User: The target is a GGDEF domain-containing protein: MRTDDPQAEPLHIVDRTTGLFNDRFVRPVLEDELARAHRYQRNLGVLLIEANGSMPVDEALKTMAAALASTVRDVDTPGVLGRTPPQLLAILPDTDVAGTAHAANRVLAAVNESLKPQGASAAVGLVCIRPGQRVRAGAVIESASRSLRSGRPEMMGKPA
The starting design is a 63-residue minibinder: MSEEERIKRRLIKKIFKYARPFMRRHEELASRELMNYPIEDLRDNVEAVKKAHEEIEELMRRR

This is the structural model for those sequences.
């Protein structure tokens, strides 16, 4: 949201530390990807990655962002969902539940290998959205959060 | 095209110069959002993307 408030932070679409889409803009991006997936009747995978530990937030986000970027495809979209705690989101077009789980395992392994020297670790949540029902970004993020806490994959939507 | 719009379009081009592939996929959406930003914020976005790109590239090389 833009504002003329003299106390307002500058408007950004990217997280200054990582250069990934920030929390404000990654949500509209996720809405756009959900609309595309429904429109073209493709599955969409979404990962939520959260750092654990006492590592400074900027270092955690940079470390995770580099690991994530080295793992995802060019068509995938990484973003920063939160800074307290450090959270990244990855949007994976044309990805079914098996593909989403595979990506989650690869991302988690890469992120944890990078966090290990700092004495930190991460967890991952995942949701696969089937395209036969339109779903909204907020519900997807909530589902991915449940997956993160439970350690179990989530499914949303209905078959094509 | 106004002088303000011309300046903004130049700054937005600079942002995408340093964009990773993921920003190009969302270029239309991102450009519409960025055109609503004040020029000083766009300049800050240019610097942020440039700096972050360089730092992430360095971290990726060390892996």
Where do they meet?

Expert: The binder's loop around positions 20–26 lies against target L20, F21 and T77, and its second helix covers target F25 and V29. Its third helix follows the target's P10–T18 loop to the helix bearing K62 and A66. All structures and binding effects here are computed predictions, not measurements.

User: What does F22->I/D41->Y do?

Expert: The modelled interaction gets weaker. Loop residue 22 leaves target L20, F21 and P78 for V75 and D76. In the third helix, Y41 loses aspartate's hydrogen bond to the target's L11 backbone. Either loss could be responsible, and the starting design stays.

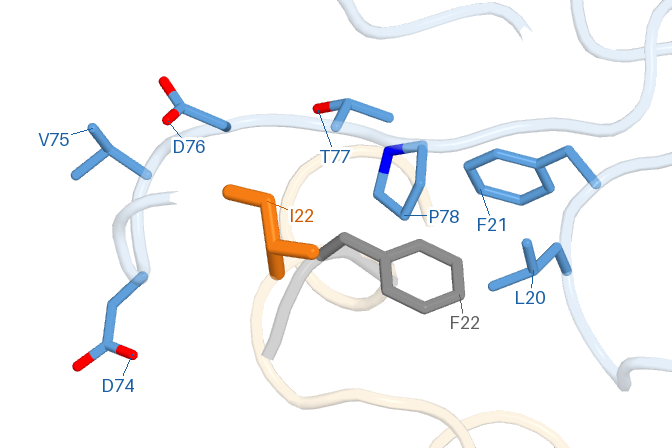
F22->I near target L20, F21 and D74–P78, with the old side chain gray, the new one orange and target residues blue. These views use one predicted model apiece and draw its polar contacts as dashes; some don't hold up in repeat predictions, and the text doesn't count them.

User: And K51->E/A52->G?

Expert: This pair is predicted to be helpful and gives the new working design. In the third helix, K51 has no steady partner, whereas E51 forms a salt bridge with target R16. G52 gives up alanine's packing against target T18 and only grazes that loop. Charge complementarity is a plausible reason, though neither substitution is tested alone.

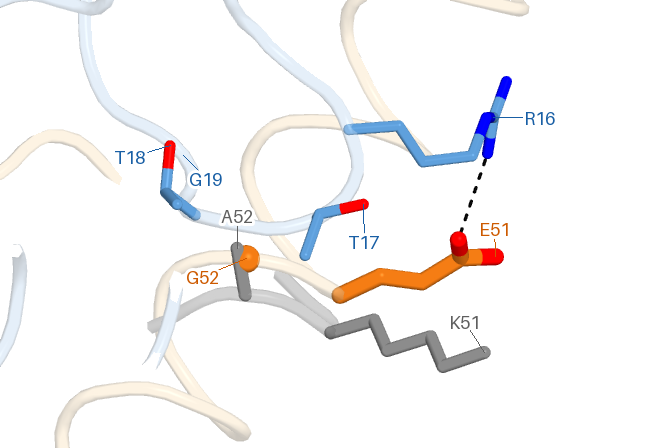
K51->E/A52->G beside target R16–G19.

User: What about L29->H/E55->I/I56->V?

Expert: The modelled interaction gets much weaker. In the second helix, H29 touches target P28 instead of F25, V29 and D32. In the third, I55 cannot keep the salt bridge to target K62, and V56 loses target A65 and A66. The cost may be shared, and none is kept.

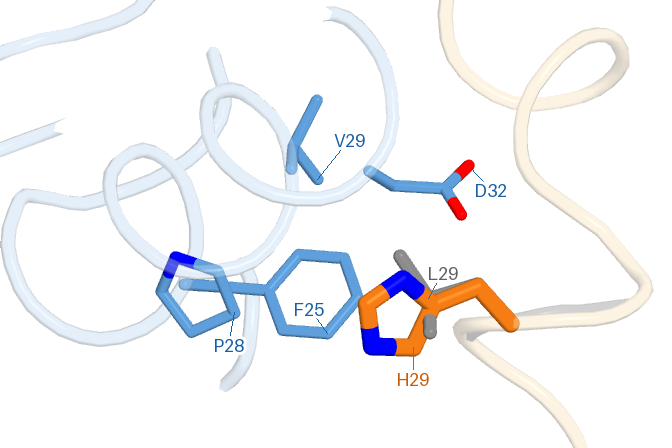
L29->H near target F25, P28, V29 and D32.

User: How does F22->L/E55->T fare?

Expert: It is predicted to be harmless, with no clear gain, so the working design stays. L22 retains only target P78, and T55 touches target K62 without a salt bridge. Neither the ring nor that charge pair appears essential here.

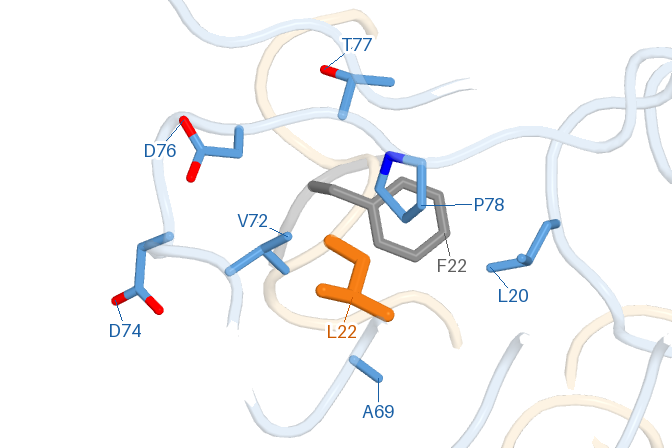
F22->L near target L20, T77 and P78.

User: What happens with R20->F/D44->I?

Expert: The modelled interaction gets stronger, and both carry forward. In the loop, R20 only brushes target A69, while F20 rests against target L20. In the third helix, residue 44 moves from target H12 to P10 and L11. Binder F16 also gains target I13 and F21, so added nonpolar contact may explain the result.

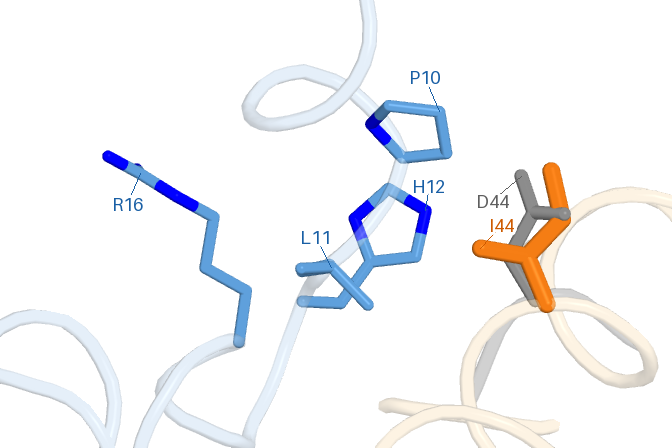
D44->I near target P10, L11, H12 and R16.

User: And I56->N/L59->Q?

Expert: This third-helix pair is predicted to be harmful and is dropped. Q59 keeps leucine's partners, but N56 loses target T18, K62 and A65, retaining only A66. A polar amide probably suits this alanine-rich patch less well than a hydrocarbon side chain.

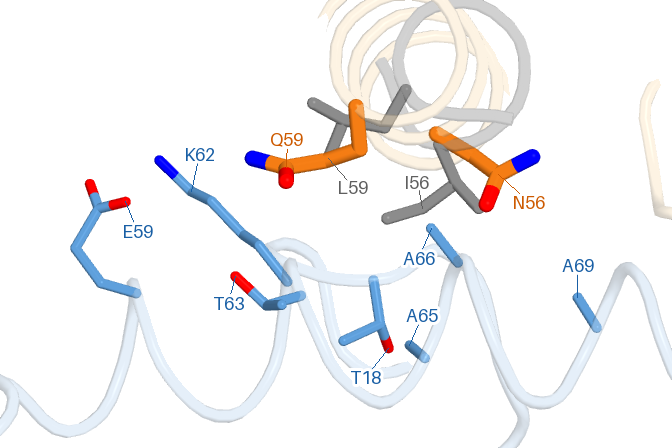
I56->N/L59->Q near target T18, K62, A65 and A66.

User: What does Y37->F/I44->D/I56->V do?

Expert: The modelled interaction gets stronger, making this the working design. Without its hydroxyl, loop residue 37 loses a hydrogen bond to target R24 but nestles against L11, I13 and R24 as well as H12. The restored D44 trades nonpolar packing for a hydrogen bond to target H12 and a salt bridge to R16. V56 keeps target T18, A65 and A66, so valine can fit despite its earlier showing. The individual contributions remain unresolved.

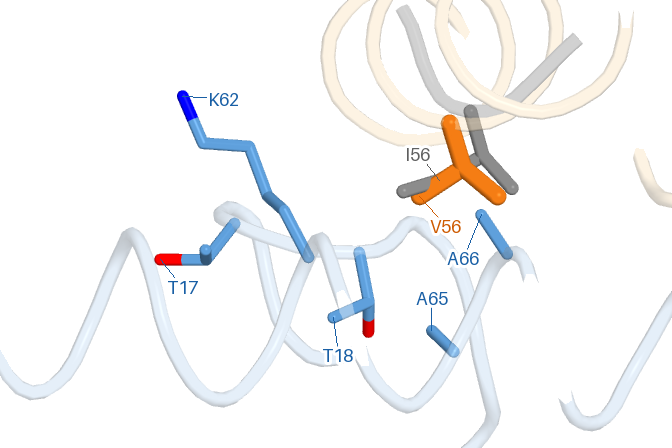
I56->V near target T18, K62, A65 and A66.

User: How about F37->A/P38->A/E40->K?

Expert: It is predicted to be very harmful. The variant cannot be placed reliably on the target, so its contacts are unknown. It removes the ring lying against target L11–I13 and R24 and the proline touching target M1, and puts a positive charge near target R2. Any of these could matter.

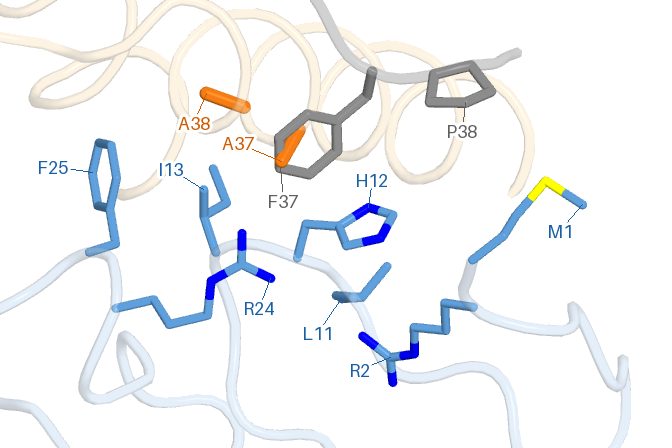
F37->A/P38->A near target M1, L11–I13 and R24.

User: And M23->I/N45->E/A48->K?

Expert: The modelled interaction gets weaker. Loop residue 23 keeps target F21 but loses G19 and L20, perhaps because branched isoleucine lacks methionine's reach. In the third helix, N45 hydrogen-bonds to the target backbone at L11 and I13, while E45 exchanges the L11 bond for others to H12 and V14. K48 still touches target R16, but brings a like charge beside it.

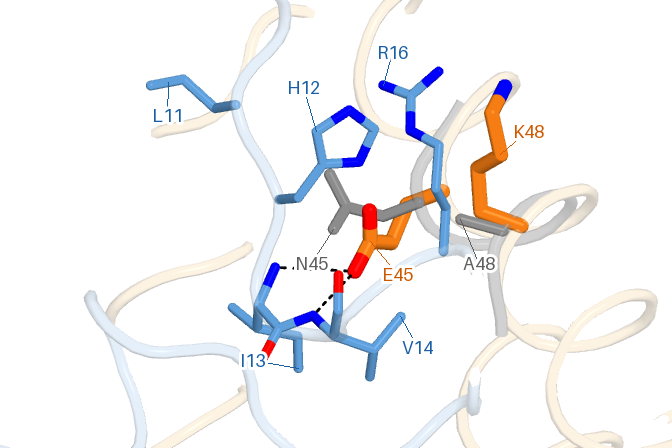
N45->E/A48->K beside target L11–V14 and R16.

User: What comes of F22->L/N45->Y/E55->S?

Expert: The modelled interaction gets much weaker, and no dependable bound arrangement emerges. L22 and loss of the salt bridge to target K62 are tolerated in an earlier variant, so suspicion falls on Y45, whose bulky ring replaces an amide bonded to the target backbone. That remains an inference.

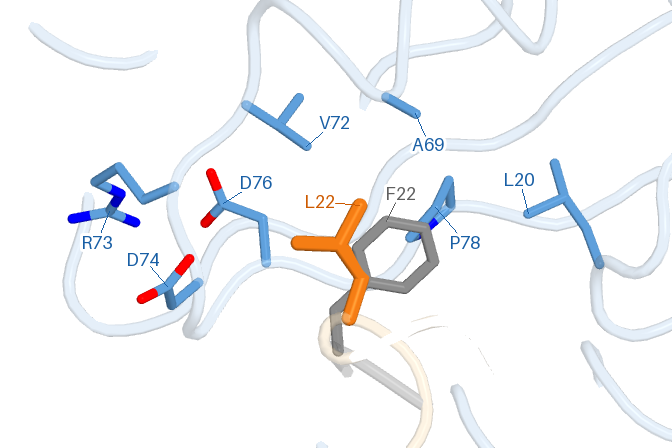
F22->L near target L20, A69, V72 and P78.

User: What about M23->K/G52->P?

Expert: The pair is predicted to be very harmful. K23 abandons target G19, L20 and F21 for a hydrogen bond to the D74 backbone. In the working design, G52 makes a backbone hydrogen bond with target R16. Proline loses it, has no backbone NH to offer, and may also distort the third helix.

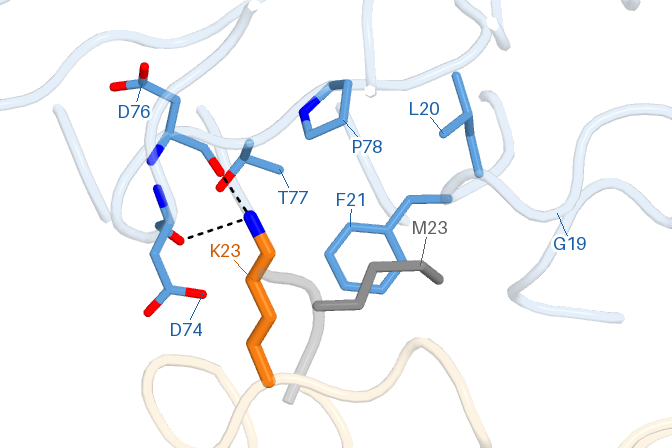
M23->K near target G19–F21 and D74.

User: And L29->F/R63->A?

Expert: The modelled interaction is about unchanged, so neither is adopted. F29 keeps target F25, V29 and D32 and adds P28. At the binder's C-terminus, A63 loses contact with target A67 and the hydrogen bond to S114. Both substitutions may be tolerated, or their effects may cancel.

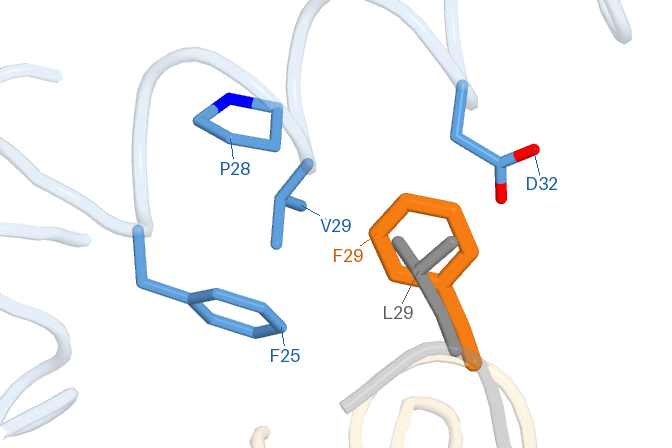
L29->F near target F25, P28, V29 and D32.

User: How does F20->V/H26->F fare?

Expert: These loop substitutions are predicted to be very harmful. The smaller V20 no longer reaches target G19 and L20. F26 still lies against target F21, V29 and T77, but loses target E33 and cannot make histidine's hydrogen bond to T77. Lost packing and lost polarity may both contribute.

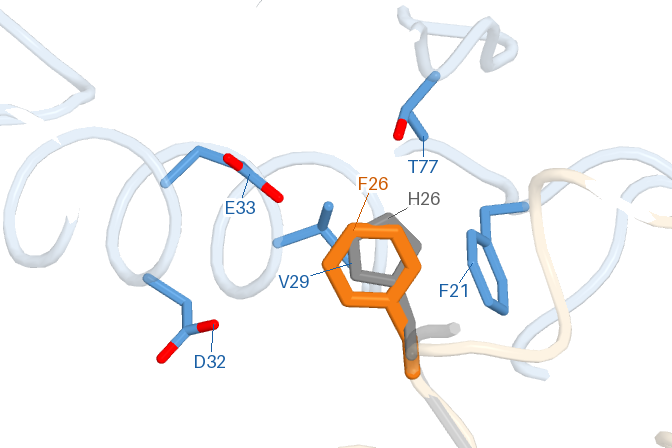
H26->F near target F21, V29, E33 and T77.

User: What does M23->L/L29->N do?

Expert: The modelled interaction gets much weaker. L23 retains target L20 and F21, losing G19, while N29 leaves target F25 and V29 and only skims D32 and R36. Uncovering that hydrophobic patch seems the likelier cause, though position 23 may contribute.

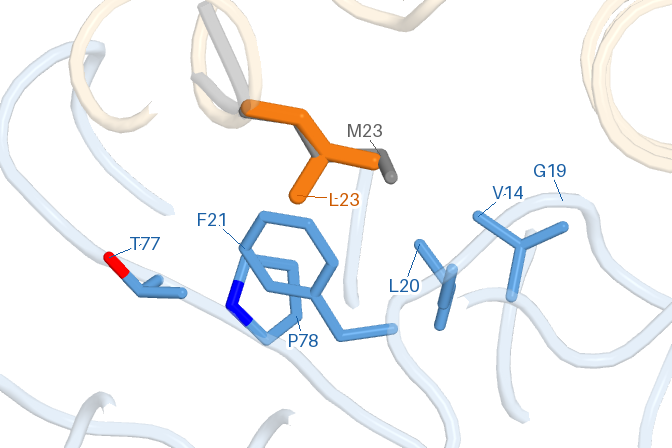
M23->L near target G19, L20 and F21.

User: And P38->W/E51->D?

Expert: This variant is predicted to be very harmful, and its placement is too uncertain for contacts to explain why. Replacing the proline beside target M1 may reshape the binder's loop, and the shorter aspartate may struggle to reach target R16.

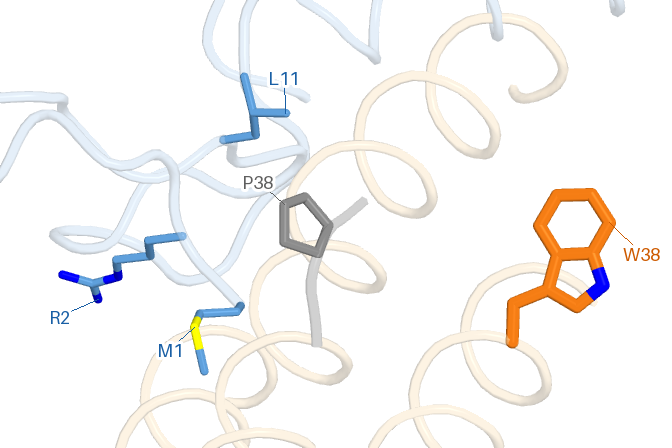
P38->W laid onto the working design's pose, near target M1, R2 and L11.

User: What happens with H26->Y/N45->M?

Expert: The modelled interaction gets much weaker. Y26 gains target F25 and a hydrogen bond to target E33, but loses the bond to T77. M45 still touches target H12 but cannot reproduce asparagine's bonds to the L11 and I13 backbone. The new contacts apparently do not make up for those polar ones.

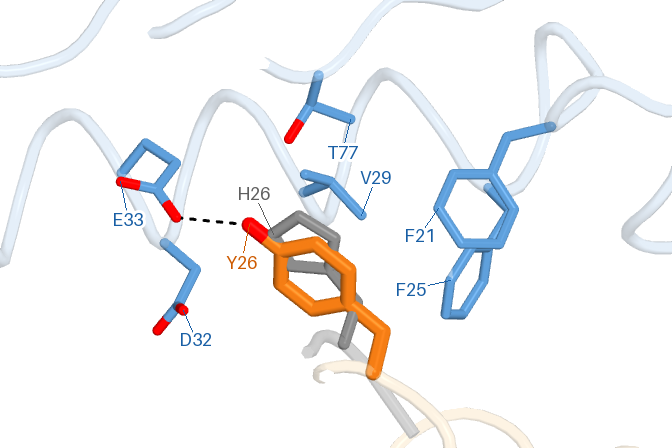
H26->Y near target F21, F25, E33 and T77.

User: Which design is best overall?

Expert: The working design carrying R20->F/Y37->F/K51->E/A52->G/I56->V, with position 44 back at aspartate. Its modelled interaction is much stronger than the starting design's, and its interface is predicted with confidence.
Its sequence is: MSEEERIKRRLIKKIFKYAFPFMRRHEELASRELMNFPIEDLRDNVEAVKEGHEEVEELMRRR

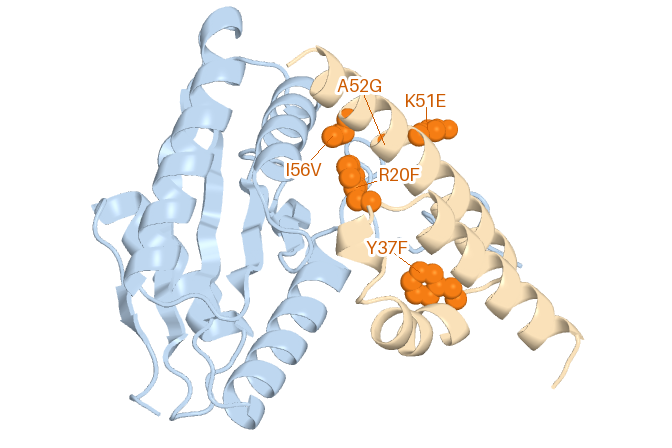
The whole complex, with the target pale blue, the binder pale orange and side chains that differ from the start as orange spheres.

User: What does this target want from a binder?

Expert: The predictions favor hydrophobic cover combined with well-placed polar groups, though every position's role is inferred from grouped substitutions. Binder F20 and M23 cover target G19 and L20, leucine or phenylalanine at 29 covers target F25 and V29, and F37 lies along target L11–I13. Valine or isoleucine at 56 suits target A65 and A66.

The favored polar groups are binder H26 for target T77, binder N45 for the target's L11 and I13 backbone, and the acidic D44 and E51 around target R16, with binder G52 close enough for a backbone bond. Binder positions 22, 55 and 63 appear to allow some variation.

The predictions disfavor variants with polar residues at 29 or 56, small ones at 20 or 37, proline at 52, or replacements for binder M23, H26, P38 or N45.